Designing a minibinder against a putative viral DNA ligase

The starting design is a helical minibinder of 91 residues, modelled against a putative NAD-dependent DNA ligase from an unclassified Derbicusvirus, possibly just one domain of it. All structures and binding outcomes here are computational predictions, and none has been measured.

Target sequence: MTTSKFDLKVHPDRVHRCEDNIAKLSKMIELKGPRSPEGLIRIRRKLMLIHSYIYYKVGASAISDDVWQRWAYDLVVLQDSFPHLCNIDYYDEAFVDWDGSTGMDLPYDDTIVAEAVKEYRMYTGQVLDVV

Starting design: MSEFDELKRLIVKLFKLLSSENPDPKKVKKTKEKIKKLLEKIAKEIKNKEIVKIAFDILDKLYNKNPKEQFDDLMEDVYLIEFDYEEKKNQ

Computed backbone of the complex, before any changes:
Amino acid sequence: MTTSKFDLKVHPDRVHRCEDNIAKLSKMIELKGPRSPEGLIRIRRKLMLIHSYIYYKVGASAISDDVWQRWAYDLVVLQDSFPHLCNIDYYDEAFVDWDGSTGMDLPYDDTIVAEAVKEYRMYTGQVLDVV
Amino acid sequence: MSEFDELKRLIVKLFKLLSSENPDPKKVKKTKEKIKKLLEKIAKEIKNKEIVKIAFDILDKLYNKNPKEQFDDLMEDVYLIEFDYEEKKNQ
């Protein structure tokens, strides 16, 4: 589909891994208007922090590896495409040059831990063993 | 719990039901009905026409497509509606 109003892009070495993400995000952005890229960035940063904490710090899982990876590459595409929307005062420094390969070194502060407990209960019905 | 949190919870519940070996069709139907009712309530509060289209996409995925295969798209649609709702409250 070549009717997208936004020219989404990624670094050249990521293009083949992100082709599906680019097409899907182009469609979503067209439907949701100009403010949707910033909102998508905020949502994806939150989700990556939450589910990376659950996986890397607790050793549990609320989403599949495929879902995690798909959401991660969504964020990479969004940040590569809208660099002017990366300074939104929401974990900006944590995601500078973030390539979506791992969440191991993301900053799991008390706010993210609280959100992870809520999300884990929502996805699994269980209480997350916070570390 | 916000209406958006409940909507997310119901979508997760539907995914779990559909992912079981022997999904209970009565529970699946009841869960879809709860999602629809809550989404219709939320949609009355949505003023942005493009976001209303997302609400219709959720209904289409629930009733005309395979919601098990569409789980992450369903959750994304809810997150996007929630973001638009919260953004407008802060204007």
């Amino acid at each position: 589909m070549t009717t997208s109003k936004f020219d989404l892009k990624v670094h050249p070495d990521r293009v083949h891994r992100c082709e599906d993400n680019i097409a899907k995000l182009s469609k979503m952005i067209e439907l949701k208007g100009p403010r949707s890229p910033e909102g998508l960035i905020r949502i994806r940063r939150k989700l990556m922090l939450i589910h990376s904490y659950i996986y890397y710090k607790v050793g549990a899982s609320a989403i599949s590896d495929d879902v995690w990876q798909r959401w991660a590459y969504d964020l990479v595409v969004l940040q590569d495409s809208f660099p002017h929307l990366c300074n939104i005062d929401y974990y900006d420094e944590a995601f500078v040059d973030w390539d979506g390969s791992t969440g191991m070194d993301l900053p799991y502060d008390d706010t993210i831990v609280a959100e992870a407990v809520k999300e884990y209960r929502m996805y699994t019905g269980q209480v997350l063993d916070v570390v | 719990m916000s209406e958006f949190d409940e909507l997310k919870r119901l979508i997760v519940k539907l995914f779990k039901l559909l992912s079981s070996e022997n999904p209970d069709p009565k529970k699946v139907k009841k869960t879809k009905e709860k999602i629809k009712k809550l989404l219709e309530k939320i949609a009355k509060e949505i003023k942005n026409k493009e976001i209303v289209k997302i609400a219709f996409d959720i209904l289409d995925k629930l009733y005309n497509k395979n919601p098990k295969e569409q789980f992450d798209d369903l959750m994304e649609d809810v997150y996007l509606i929630e973001f638009d709702y919260e953004e407008k409250k802060n204007q």

The binder's helix 4 makes most of the contacts. Its Tyr79, Leu80 and Phe83 gather around target Ile43, while its Asp72, Asp73, Glu76 and Glu87 form salt bridges with target Arg70, Lys24, Arg44 and Arg35, respectively. Binder helix 1 meets the target's stretch from Lys118 to Tyr123, and helix 3 touches target Lys32. Each round makes swaps in the binder and is compared with the parent sequence, the best design up to that point.

1. What happens with E50K in helix 3 and D72E in helix 4? Result: The variant ranks about level with the parent sequence, which is kept. Binder Glu50 only grazes target Leu31 and Lys32, whereas Lys50 rests on target Gly33. Binder Asp72 lies against target Arg70 and Trp71, but the longer Glu72 moves to target Val67 and gives up the Arg70 salt bridge, despite keeping its charge.

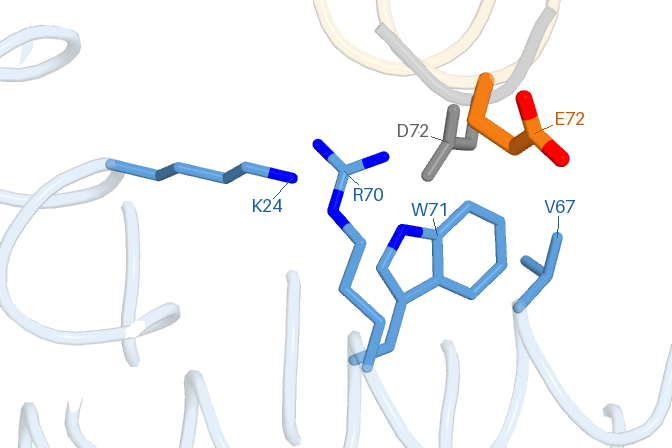
D72E near target Val67, Arg70 and Trp71, with the old side chain in gray, the new one in orange and target residues in blue. The close-ups each come from a single predicted structure, whose polar contacts are dashed; some don't hold up in repeat predictions, and the text doesn't count them.

2. How do I54Y in helix 3 and D72Q in helix 4 fare? Result: Predicted binding is essentially unchanged, and neither swap is kept. Binder Tyr54 leans on target Lys32 as isoleucine does. The neutral Gln72 touches target Val67 and Trp71 without the Arg70 salt bridge, again suggesting that this bridge is dispensable. Elsewhere, binder Asp57 gains target Leu31 and binder Val12 loses target Tyr123.

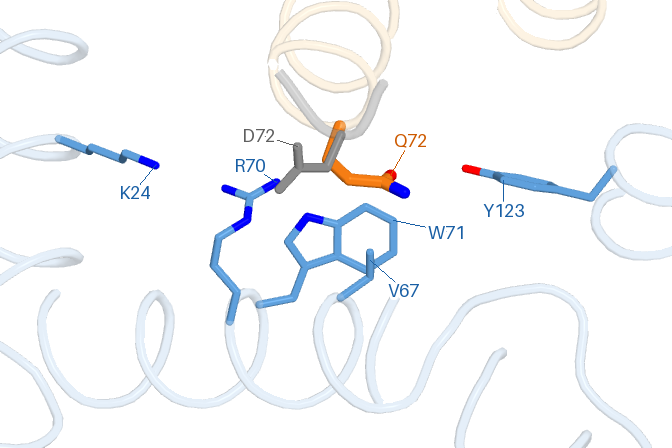
D72Q with target Val67, Arg70 and Trp71.

3. What does F83L do in helix 4? Result: It makes no real difference by the score and is set aside. Binder Phe83 covers target Gly39, Arg42 and Ile43. The smaller leucine holds Gly39 and Ile43 but loses Arg42, and binder Asp72 leaves target Trp71. A hydrophobic side chain without a ring appears adequate here.

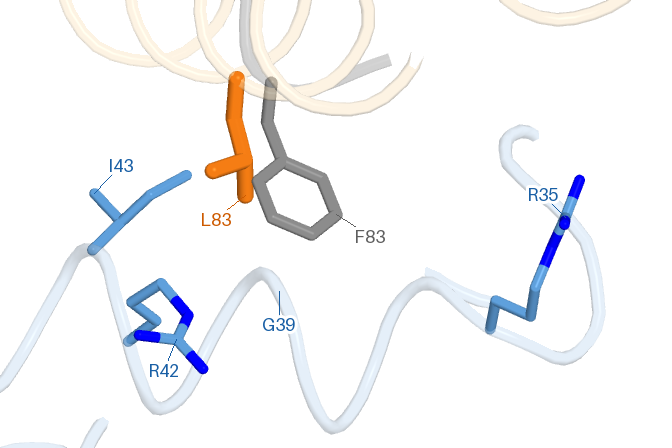
F83L with target Gly39, Arg42 and Ile43.

4. What follows from V12A in helix 1 and F71I in helix 4? Result: The pair performs much like the parent sequence in silico, so nothing carries forward. Binder Val12 and Phe71 both lie against target Tyr123, whereas Ala12 touches target Met122 and Ile71 finds no lasting partner. Binder Lys16 loses its hydrogen bond to the Tyr123 backbone, and target Arg70 trades binder Asp72 for Glu76. This edge of the interface seems to tolerate some rearrangement.

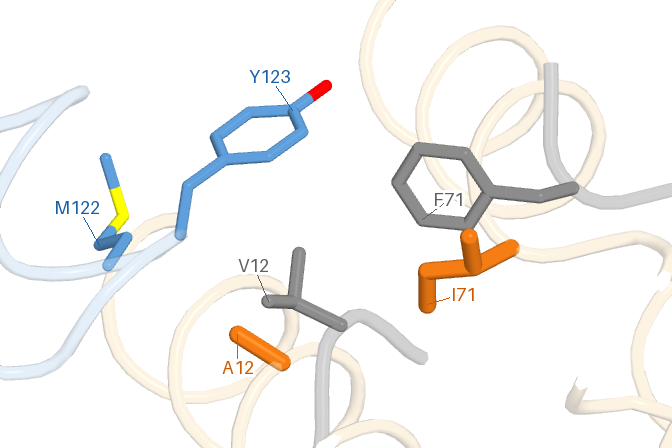
V12A and F71I with target Met122 and Tyr123.

5. What about F83H and E87D, both in helix 4? Result: The ranking hardly moves, and the parent sequence stays. The more polar ring of binder His83 retains target Arg42 and Ile43 but not Gly39. Binder Asp87, shorter than glutamate, no longer forms the salt bridge with target Arg35, which suggests that this pairing is also optional.

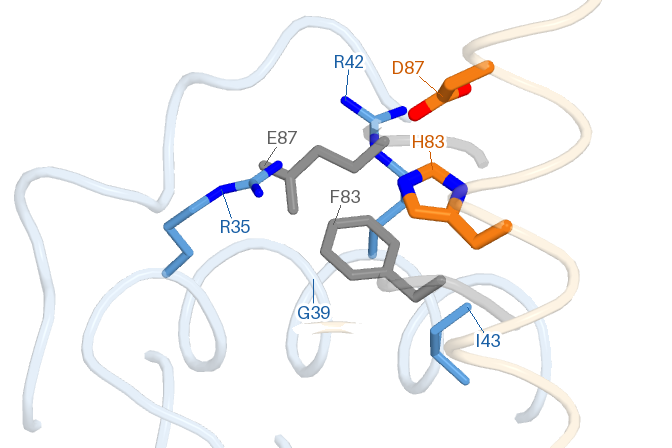
F83H and E87D with target Arg35, Gly39, Arg42 and Ile43.

6. How does E87D behave alongside K8N in helix 1? Result: The combination is predicted to weaken binding and is dropped. In the parent sequence, binder Lys8 lies along target Met122 and binder Glu87 pairs with target Arg35. The variant cannot be placed reliably, so its contacts are unknown. Since E87D is tolerated in round 5, suspicion falls on losing lysine's long hydrocarbon stem, although K8N is not tested alone.

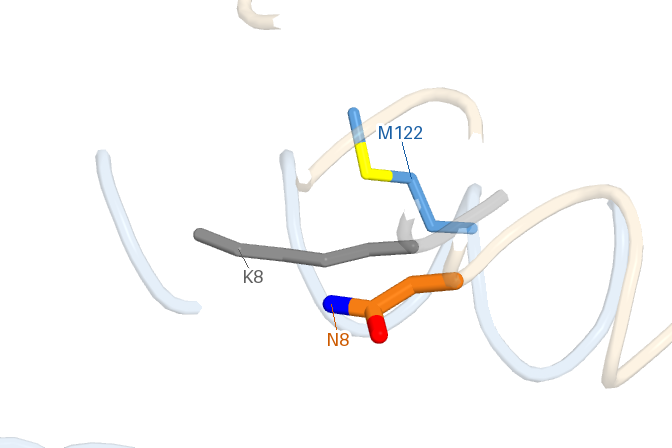
K8N with target Met122.

7. What comes of K65G in a loop and E76D in helix 4? Result: This variant ranks far higher and becomes the parent sequence. Binder position 65 has no consistent target contact before or after. Glu76 pairs with target Arg44 but also sits near the like-charged target Asp74. The shorter Asp76 keeps the salt bridge, avoids Asp74 and settles against target Met28, Leu40 and Ile43. Binder Asp73 gains a salt bridge with target Lys32, though binder Lys8 and Lys61 now approach positive target residues and binder Met75 and Tyr79 lose some packing. Less repulsion and a closer fit at 76 may explain the gain, but glycine could also help by relaxing the loop.

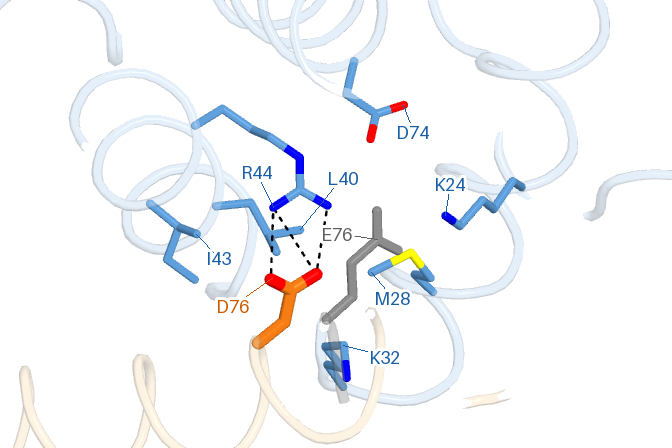
E76D with target Met28, Leu40, Ile43, Arg44 and Asp74.

8. What is the effect of D5Q in helix 1 with F71R in helix 4? Result: The variant is inferior by the score, and both swaps are discarded. Binder Gln5 lacks the charge that pairs Asp5 with target Lys118 and makes no persistent contact. Binder Arg71 still touches target Tyr123, but puts a charge where a hydrophobic ring was. Binder Asp76 also slips off target Met28 and Leu40. Either swap could be responsible.

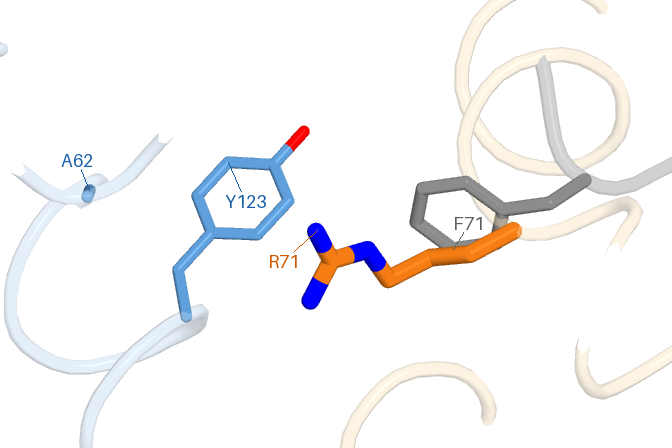
F71R with target Ala62 and Tyr123.

9. Where do E50Q in helix 3 and Y79F in helix 4 leave the design? Result: They are predicted to impair binding, so the parent sequence stands. Binder Gln50 rests on target Gly33, where Glu50 brushes Pro34 and Arg35. Without tyrosine's hydroxyl, binder Phe79 loses the hydrogen bond to target Glu119, and it keeps target Ile43 but not Lys46. Binder Asp73 loses its bridge to target Lys32, and binder Asp76 leaves target Met28 and Leu40. The missing hydrogen bond is a plausible cause, though the swaps are not separated.

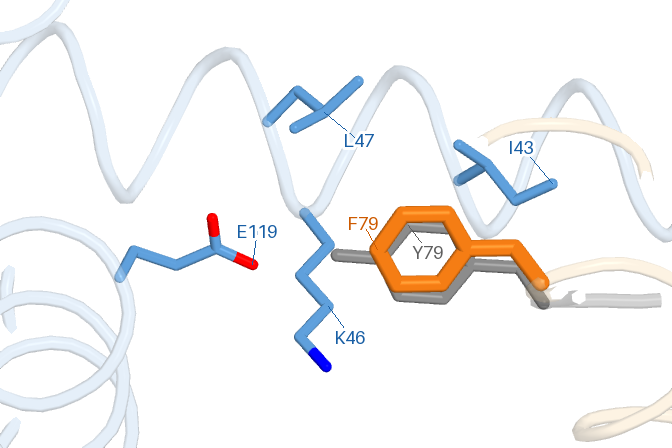
Y79F with target Ile43, Lys46 and Glu119.

10. How does helix 4 respond to L80K and F83M? Result: The pair underperforms by a wide margin in silico and is not kept. Binder Leu80 and Phe83 both cover target Gly39 and Ile43 in the parent sequence, while the variant has no dependable modelled position. Lysine at 80 would bring a charge onto a hydrophobic patch flanked by arginines. That seems the likelier problem, given that leucine and histidine are tolerated at 83, but methionine may contribute.

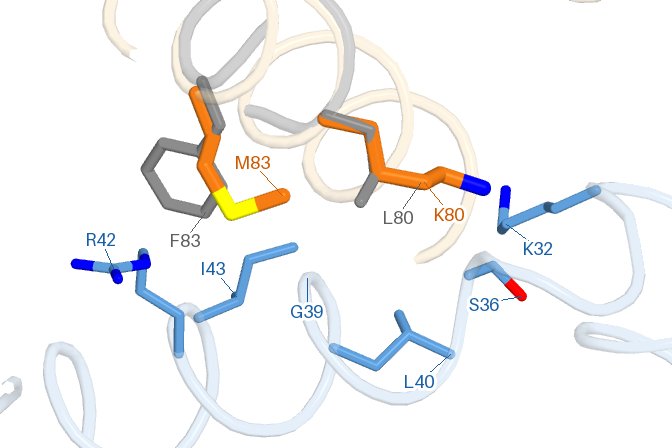
L80K and F83M, laid onto the earlier design's pose, with target Gly39, Leu40, Arg42 and Ile43.

11. What do D5E in helix 1 and D73N in helix 4 bring? Result: Binding is predicted to stay about the same, and the swaps go no further. Binder Glu5 only skims target Lys118 and Met122, losing the salt bridge of Asp5. Binder Asn73 gives up the salt bridge with target Lys32, keeps a backbone hydrogen bond to it and adds contact with target Met28. Neither bridge looks essential, so the lost Lys118 pairing may not explain round 8 by itself.

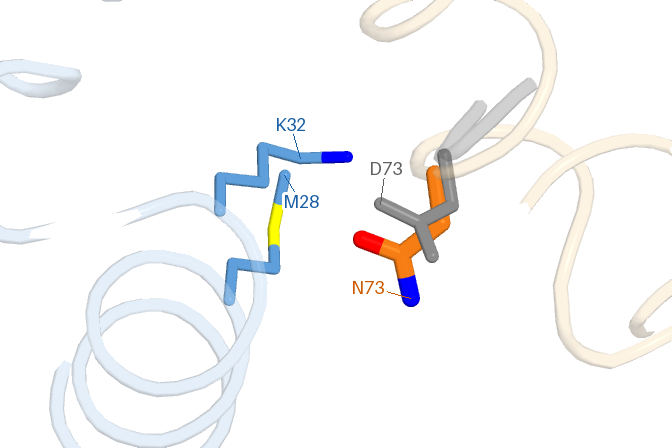
D73N with target Met28 and Lys32.

12. What happens with E3K in helix 1 and F83W in helix 4? Result: The variant is superior by the score, and both swaps enter the parent sequence. Binder position 3 stays clear of the target in either form. Compared with phenylalanine, binder Trp83 keeps target Gly39 and Arg42, leaves Ile43 and extends to Arg35 and Glu38. Binder Asp84 gains a salt bridge with target Arg35 and binder Glu50 settles on target Pro34, while binder Asp76 leaves target Met28 and Leu40. The broad ring probably suits the flat surface at glycine and the arginine stems around it, though E3K may share the credit.

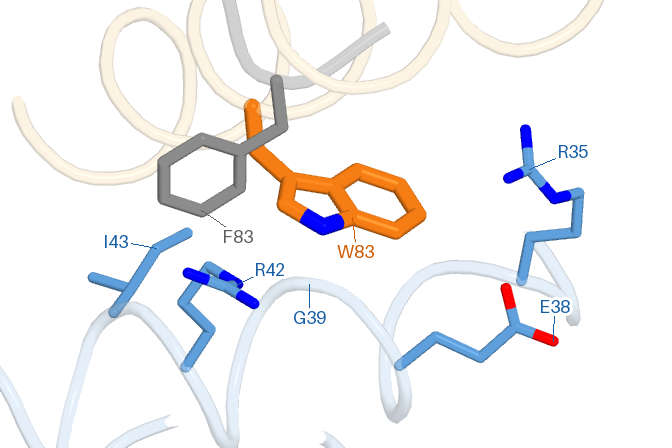
F83W with target Arg35, Glu38, Gly39, Arg42 and Ile43.

13. What does W83K do at the same helix 4 position? Result: It is predicted to weaken binding sharply, and tryptophan stays. The model finds no trustworthy placement for this variant. Lysine removes the ring that spans target Arg35, Glu38, Gly39 and Arg42, and its positive charge is probably unwelcome between the arginines.

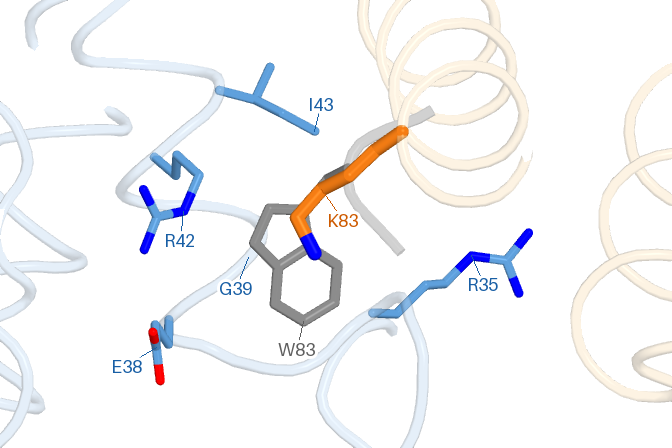
W83K with target Arg35, Glu38, Gly39 and Arg42.

14. How does Y79R fare in helix 4? Result: It outperforms the parent sequence in silico and is carried forward. Like tyrosine, binder Arg79 lies against target Ile43 and Leu47. It also turns the hydrogen bond with target Glu119 into a salt bridge and adds a hydrogen bond to target Tyr123. These gains apparently outweigh its closeness to the positive target Arg44.

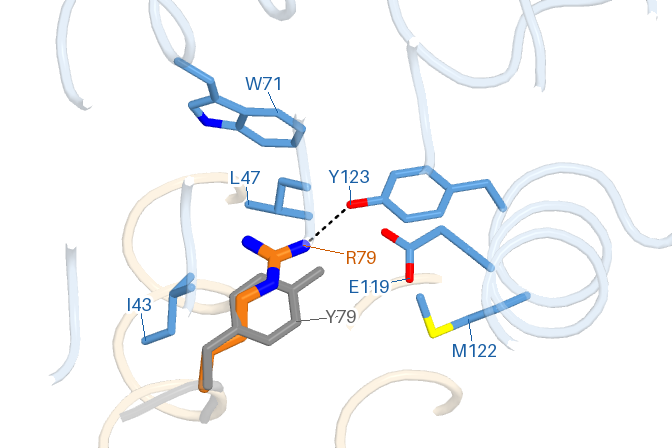
Y79R with target Ile43, Leu47, Glu119 and Tyr123.

15. What follows from K8W in helix 1? Result: The variant ranks far lower, so lysine is retained. Binder Lys8 touches target Met122, while Trp8 spreads across Glu119, Met122 and Tyr123, and binder Asp5 also meets Met122. However, binder Met75 loses target Met122 and Tyr123, and binder Trp83 loses target Arg35. The bulky ring may crowd helix 4 out of position, so wider contact at one residue need not help the whole.

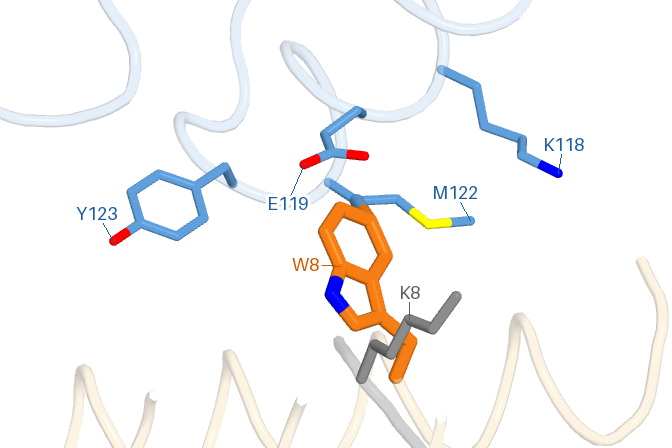
K8W with target Glu119, Met122 and Tyr123.

16. What comes of R79K and E87P in helix 4? Result: Together they are predicted to impair binding severely, and neither is adopted. The variant's position on the target is too uncertain to read contacts from. Lysine keeps the charge of binder Arg79 but may not engage target Glu119 and Tyr123 together. Proline removes the like-charge pairing of binder Glu87 with target Glu38, yet could distort the helix. The blame cannot be assigned to either alone.

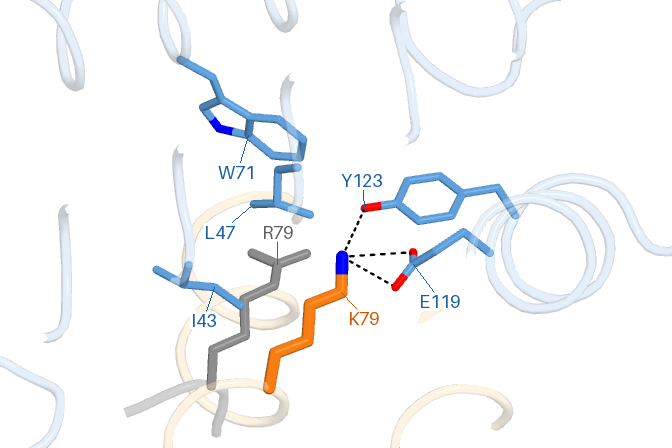
R79K with target Ile43, Leu47, Glu119 and Tyr123.

The best design overall comes from round 14 and carries E3K, K65G, E76D, Y79R and F83W. It ranks far higher than the starting design, and its interface is predicted with confidence.

Final design: MSKFDELKRLIVKLFKLLSSENPDPKKVKKTKEKIKKLLEKIAKEIKNKEIVKIAFDILDKLYNGNPKEQFDDLMDDVRLIEWDYEEKKNQ

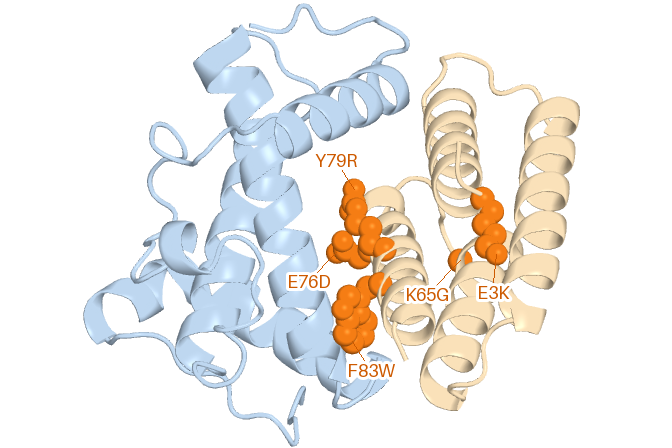
The whole final complex, with the target in pale blue, the binder in pale orange and side chains that differ from the start as orange spheres.

For this target, the predictions favor an interface carried by binder positions 76, 79, 80 and 83 in helix 4. They favor a short acid at 76 facing target Arg44, and arginine at 79 to cross target Ile43 and Leu47 and bond with Glu119 and Tyr123. They also favor hydrophobic leucine at 80 over target Gly39, Leu40 and Ile43, and tryptophan at 83 beside target Arg35 and Gly39. The preferences for Asp76 and Trp83 rest on paired swaps. In helix 1, a long, slim side chain at 8 appears to suit target Met122, while the salt bridges from binder positions 5, 72, 73 and 87 look less important.

The clearest things to avoid are lysine at 83 and tryptophan at 8, each predicted to be very costly alone. Asparagine at 8, arginine at 71, phenylalanine or lysine at 79, lysine at 80 and proline at 87 also warrant caution, although each ranks lower only in the company of another swap.